Q: The target is a DUF6471 domain-containing protein from Alphaproteobacteria: MPEAMIAQRSLPPKPEARKDNPINAQFEDKAKALLRYAMVQKGVGVEELAARLNEMGVQISAGGLANKISRGGFSSAFLLQCMEAMGINLAPLPR

The starting binder is a nanobody, numbered sequentially along its chain: QVQLQESGGGLVQAGGSLRLSCAASGNIVSTGTMGWYRQAPGKEREFVAAILISGSTNYADSVKGRFTISRDNAKNTVYLQMNSLKPEDTAVYYCASIGRRYWGQGTQVTVSS

Co-folded model of the target and the binder:
């Protein structure tokens, strides 16, 4: 029995490092632009969006929200929270 | 169009209880975050409580521990159980989606001292 084969079986495949892939940065920028566009289309400023997010239990100040949007790279969950707070329904339509 | 209709308001003695209902004409209750808001005469509308799709809840500090939001997805209905009522709770209570897209007509709650 080859001892080297047993010793090497502990490593699962690693996913490709996401921060080294420029397509990830491009889509982070697109998500930021989408969020800003939605805010303009709905007439919802940073202060109002932060207030609605706090109503949902997302604890964030208006300043913190502005910084988070400006930096980009926010999670898909955060984007969905913002969309719901603006009345943008991303769920499948009812039958 | 989705319509929201509140009921259960009325006159109640301080320390008493009321249960408000908000019936929706569609399945918005199960597919979105719903909330209760209130507005006293001469004051700005204020947030009271919200219930998320997950069933998680959030409350304004002024009502926490006294009010409970809940829902029945099969009936497309959101509830607000209001206990230990105070005169300061006197207001018109509105049911709404979090995005402000849908609002009810409001139901008056009056708490006498």
């Amino acid at each position: 029995m080859p001892e080297a084969m047993i010793a090497q079986r502990s490593l699962p495949p690693k996913p490709e490092a996401r921060k080294d892939n420029p397509i990830n940065a491009q889509f982070e920028d697109k998500a930021k632009a989408l969020l800003r566009y939605a805010m303009v289309q709905k007439g919802v400023g940073v202060e109002e969006l932060a207030a609605r997010l706090n109503e949902m239990g997302v604890q964030i100040s208006a300043g913190g929200l502005a910084n988070k949007i400006s930096r980009g790279g926010f999670s898909s969950a955060f984007l969905l929270q913002c969309m719901e707070a603006m009345g943008i329904n991303l769920a499948p339509l009812p039958r | 169009q989705v319509q929201l209709q509140e009921s259960g308001g009325g006159l109640v003695q301080a320390g008493g209880s009321l249960r408000l209902s908000c019936a929706a004409s569609g399945n918005i209750v199960s597919t979105g975050t719903m909330g209760w808001y209130r507005q006293a005469p001469g004051k700005e509308r204020e947030f009271v409580a919200a219930i998320l799709i997950s069933g998680s809840t959030n409350y304004a500090d002024s009502v926490k521990g006294r009010f409970t939001i809940s829902r029945d997805n099969a009936k497309n209905t959101v509830y607000l159980q209001m206990n230990s009522l105070k005169p300061e709770d006197t207001a018109v209570y509105y049911c709404a989606s979090i995005g402000r897209r849908y609002w009810g007509q409001g139901t008056q709650v009056t708490v006498s001292s």

A: All structures and binding outcomes here are computed predictions, not measurements.

Q: What does the binder mutation N58T do?

A: Asn58, in CDR2, hydrogen-bonds to the backbone of target Asn54 and Glu55 and lies against Glu55 and Gly57. The variant scores far below the starting design, which remains the reference. No reliable pose emerges; threonine may be too short to reach that backbone.

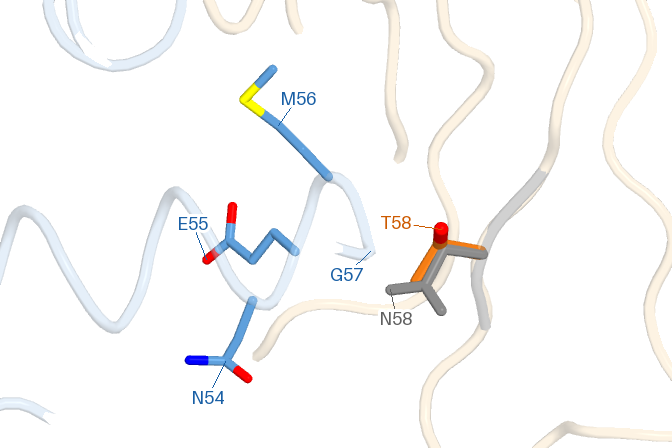
N58T beside target Asn54, Glu55 and Gly57, with the old side chain gray, the new one orange and target residues blue. Throughout, dashed lines are the polar contacts of just the one model drawn; the text counts only contacts that most of the models share.

Q: What about L52F with I98G?

A: Leu52 in CDR2 rests on target Met56, and Ile98 in CDR3 on target Met56 and Glu84. The pair is predicted to weaken binding greatly and leaves the pose uncertain. Glycine may open a cavity, or phenylalanine may crowd the interface.

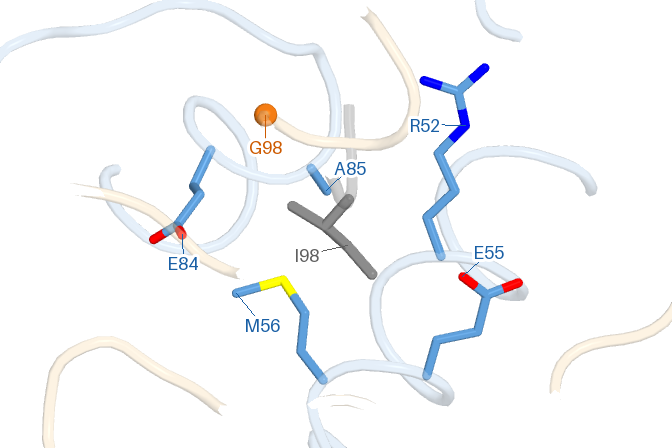
I98G near target Met56 and Glu84.

Q: And G32N with R100Q?

A: Gly32 in CDR1 grazes target Glu84. Arg100 in CDR3 forms salt bridges with target Glu48 and Glu55 and lies against Arg52, despite their like charges. The modelled interaction gets much weaker, with no dependable pose. Neutral glutamine cannot form salt bridges, a plausible cause, though Asn32 may contribute.

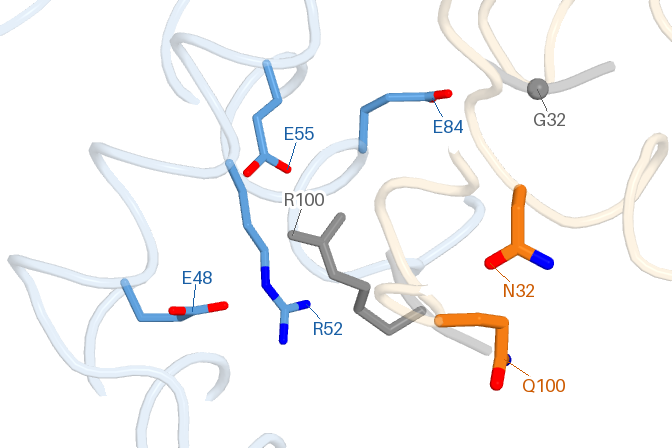
R100Q and G32N with target Glu48, Arg52, Glu55 and Glu84.

Q: How do L52K and R100L fare?

A: They replace the leucine on target Met56 and the arginine bridging target Glu48 and Glu55. Together they are predicted to be severely damaging. The binder cannot be placed reliably, perhaps because leucine offers those glutamates no charge partner, but the lysine's effect is not separable.

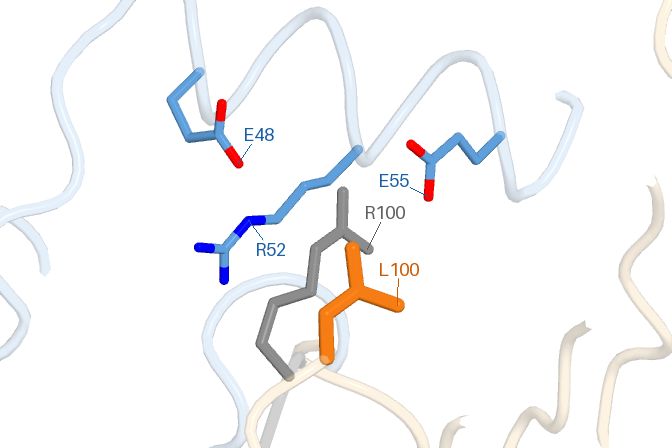
R100L near target Glu48, Arg52 and Glu55.

Q: What happens with I28T and S54N?

A: Neither Ile28 in CDR1 nor Ser54 in CDR2 touches the target consistently. The variant scores far below the reference and has no trustworthy pose. The contacts do not explain this.

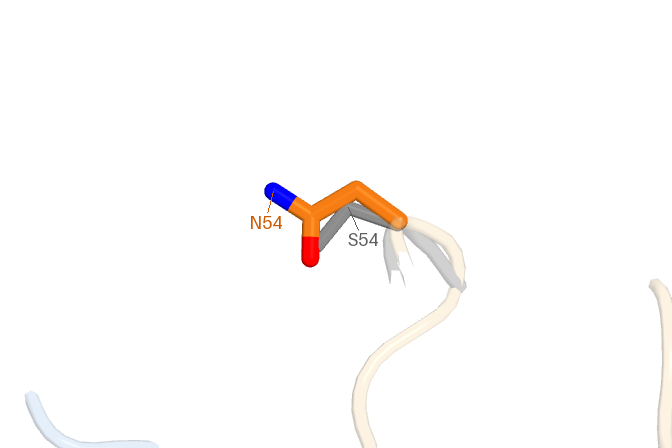
S54N, with no target residue close enough to draw.

Q: And T33L with T57I?

A: Thr33 in CDR1 sits against target Glu84 and hydrogen-bonds to it, including through backbone; Thr57 in CDR2 has no steady contact. Predicted binding weakens sharply, and the pose is unresolved. Leucine lacks threonine's hydroxyl, which may cost a hydrogen bond, although T57I could also matter.

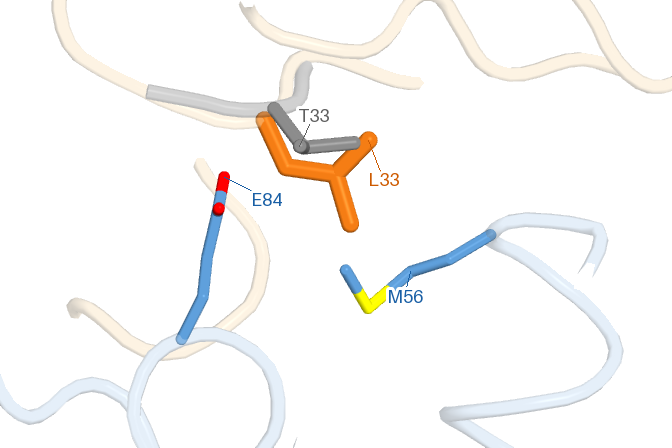
T33L beside target Met56 and Glu84.

Q: What does L52E do alone?

A: It replaces the leucine resting on target Met56. The mutation is predicted to be highly damaging. No pose is convincing, possibly because the new negative charge is repelled by nearby target Glu84.

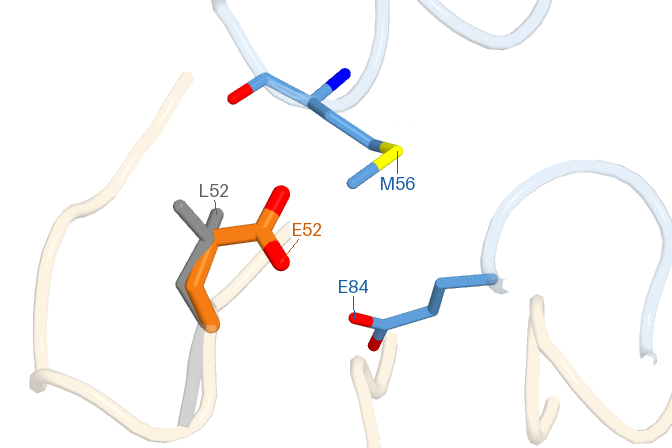
L52E near target Met56 and Glu84.

Q: And L52N?

A: The same leucine on target Met56 is replaced. This variant scores above the reference and takes its place. Asn52 makes no steady contact, while binder Arg101 is no longer close to the like-charged target Lys42. That relief may help, and the leucine's contact appears dispensable.

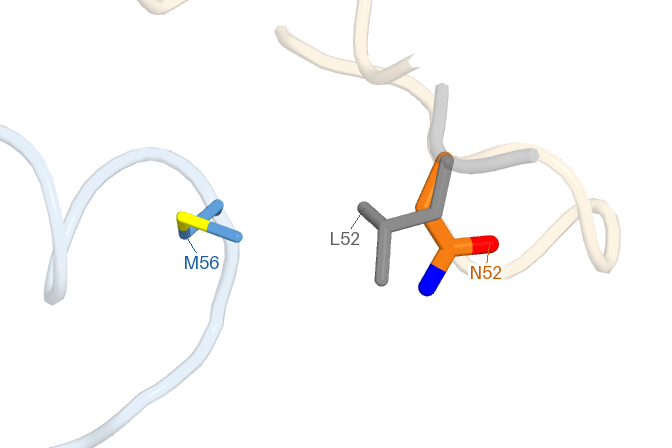
L52N beside target Met56.

Q: With Asn52 carried forward, what about I98G and R100G?

A: Ile98 now lies against target Glu55, Met56 and Glu84, and Arg100 keeps its salt bridges. The modelled interaction gets far weaker, without a reliable pose. Glycines strip away both side chains and probably loosen CDR3 as well.

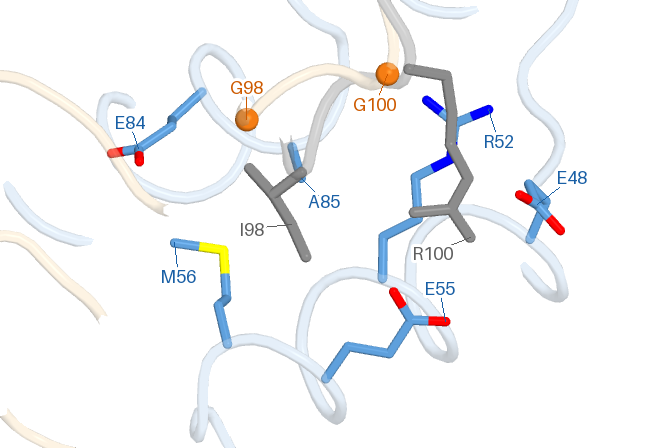
I98G and R100G with target Glu48, Glu55, Met56 and Glu84.

Q: How does G99S fare?

A: Gly99 in CDR3 makes a backbone hydrogen bond to target Arg52. Serine is predicted to weaken binding greatly, and its contacts cannot be assigned. In this sequence context, the loop may depend on glycine's flexibility.

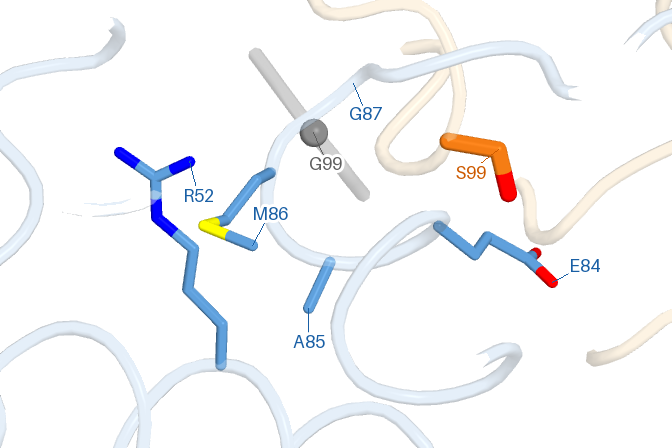
G99S near target Arg52 and Met86.

Q: What about T33H with R101Y?

A: Thr33 hydrogen-bonds to target Glu84 and here touches Met56, while Arg101 in CDR3 only brushes target Gly87 and Asn89. The variant scores far below the reference, its pose uncertain. Histidine may fit poorly in threonine's place, though the tyrosine could share responsibility.

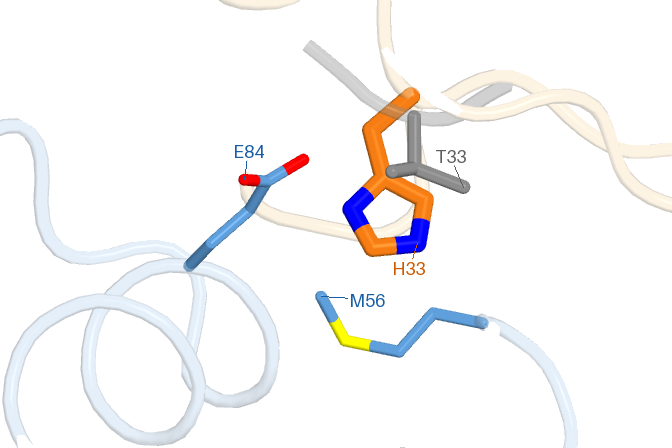
T33H beside target Met56 and Glu84.

Q: And G99S with R101E?

A: Gly99 has its backbone bond to target Arg52, and Arg101 its faint contact with target Gly87 and Asn89. The pair is predicted to be advantageous and becomes part of the reference. Ser99 keeps the bond and adds packing against target Met86; Glu101 just grazes target Gly87. Since serine alone scores poorly, its effect evidently depends on position 101. Reversing that charge may help the loop settle, but Glu101's contacts do not show how.

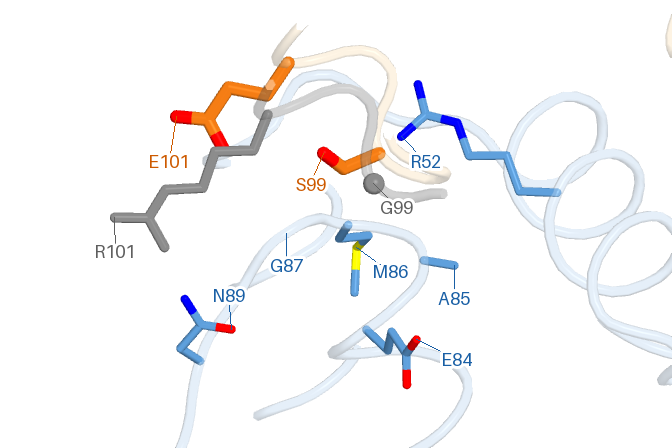
G99S and R101E with target Arg52, Met86, Gly87 and Asn89.

Q: What do G32Y and R100G do?

A: Gly32 skims target Glu84, and Arg100 pairs with target Glu48 and Glu55. The modelled interaction gets much weaker. Tyr32 only brushes target Glu84 and Asn89, Gly100 has no steady contact, and packing against Glu84 passes from binder Ile98 to Thr33. The lost salt bridges are the likeliest cause, though neither mutation is isolated.

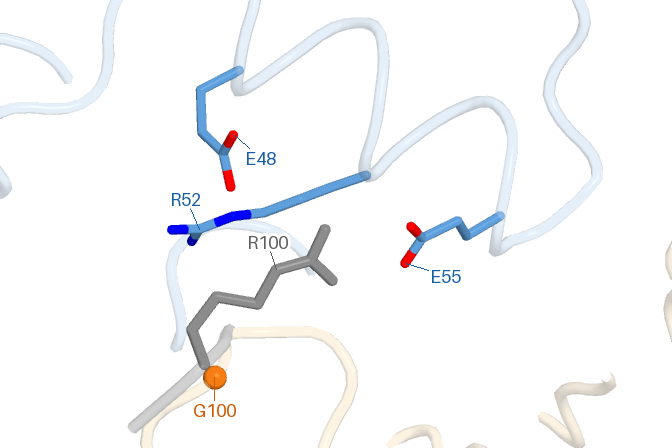
R100G near target Glu48, Arg52 and Glu55.

Q: And G32D alone?

A: It replaces the glycine at the edge of target Glu84. The variant scores far below the reference. No dependable pose is found, and repulsion between aspartate and that glutamate is a reasonable inference.

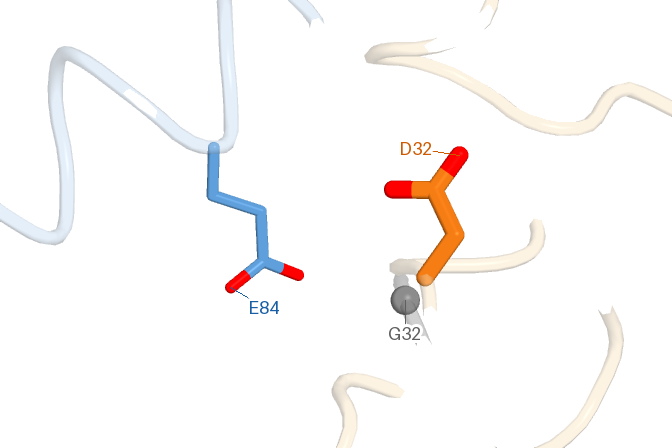
G32D beside target Glu84.

Q: How about I53S with N58E?

A: Ile53 in CDR2 has no consistent contact, whereas Asn58 bonds to the backbone of target Asn54 and Glu55 and touches Gly57. The combination is predicted to be very damaging, leaving the placement unclear. Glutamate's side chain cannot donate hydrogen bonds as asparagine's does, which may explain it, though I53S might contribute.

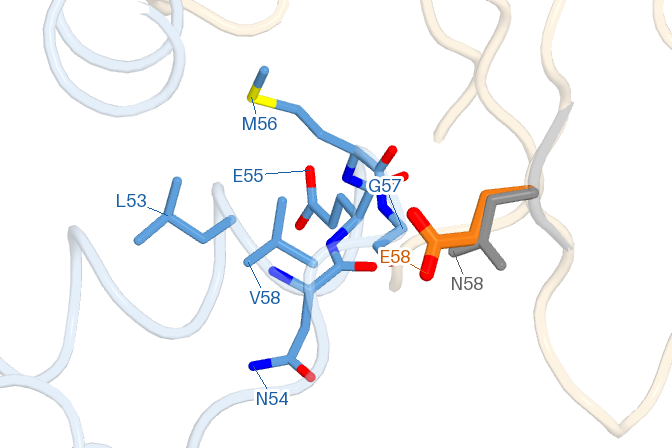
N58E near target Asn54, Glu55 and Gly57.

Q: What happens with V29A and G32R?

A: Val29 in CDR1 has no steady contact, and Gly32 hardly reaches target Glu84. These mutations are predicted to strengthen binding, and both join the reference. Arg32 forms a salt bridge with target Glu84, lies against Leu93 and hydrogen-bonds to the backbone of Pro94. Ala29 grazes target Asn89, and Ile98 loses its contact with target Glu55. Arginine's charge and reach probably drive the gain, although it is not tested alone.

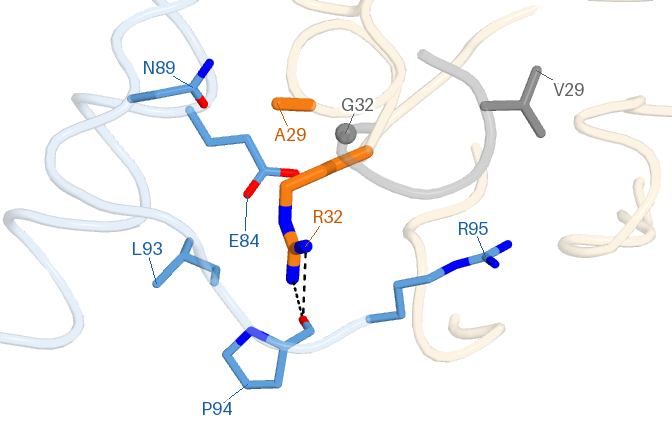
G32R and V29A with target Glu84, Asn89, Leu93 and Pro94.

Q: And N58Q with S99R?

A: Asn58 holds the backbone of target Asn54 and Glu55, while Ser99 bonds to target Arg52 and touches Met86. The variant scores far below the reference and has no reliable pose. Glutamine may be too long for those backbone bonds, or arginine may be crowded or repelled by target Arg52.

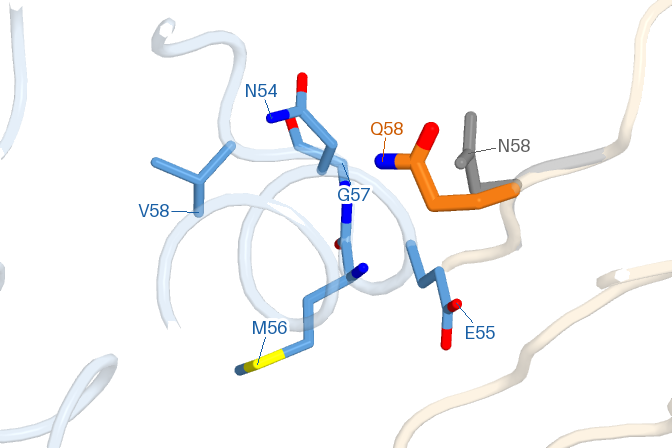
N58Q near target Asn54, Glu55 and Gly57.

Q: Which design is best overall?

A: The one carrying V29A, G32R, L52N, G99S and R101E scores far above the start, with a confidently predicted interface: QVQLQESGGGLVQAGGSLRLSCAASGNIASTRTMGWYRQAPGKEREFVAAINISGSTNYADSVKGRFTISRDNAKNTVYLQMNSLKPEDTAVYYCASISREYWGQGTQVTVSS

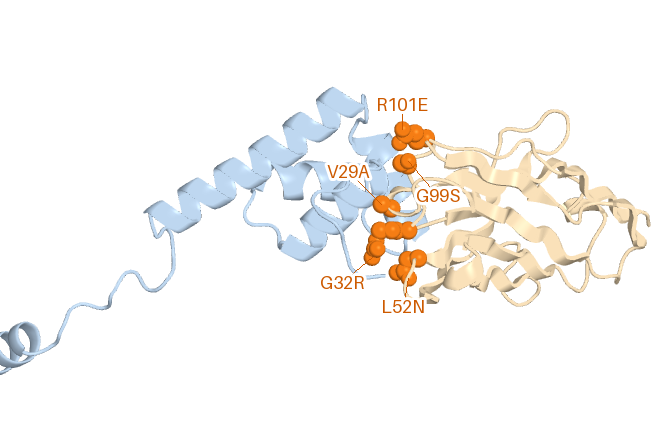
The final complex, with the target pale blue, the binder pale orange and side chains that differ from the start as orange spheres.

Q: What does this target want from a binder?

A: The predictions favor long, positive side chains facing its glutamates: binder Arg32 at target Glu84, and binder Arg100 at target Glu48 and Glu55. They also favor compact hydrogen-bonding groups, with Thr33 at target Glu84 and Asn58 along the backbone of target Asn54 and Glu55, plus hydrophobic Ile98 against target Met56. In the binder's framework, aromatic Tyr37 and Phe47 meet target Glu55, and Asn73 joins CDR2's Ile53 against target Arg95, though no variant tests those framework positions.

At binder position 52, neutral, polar asparagine is favored. Position 99 appears to suit a small residue, with serine advantageous only alongside Glu101. The predictions argue against acidic residues at binder positions 32 and 52, and against replacing Asn58. Replacing Thr33, Ile98 or Arg100 also looks unfavorable, though that evidence comes entirely from paired mutations.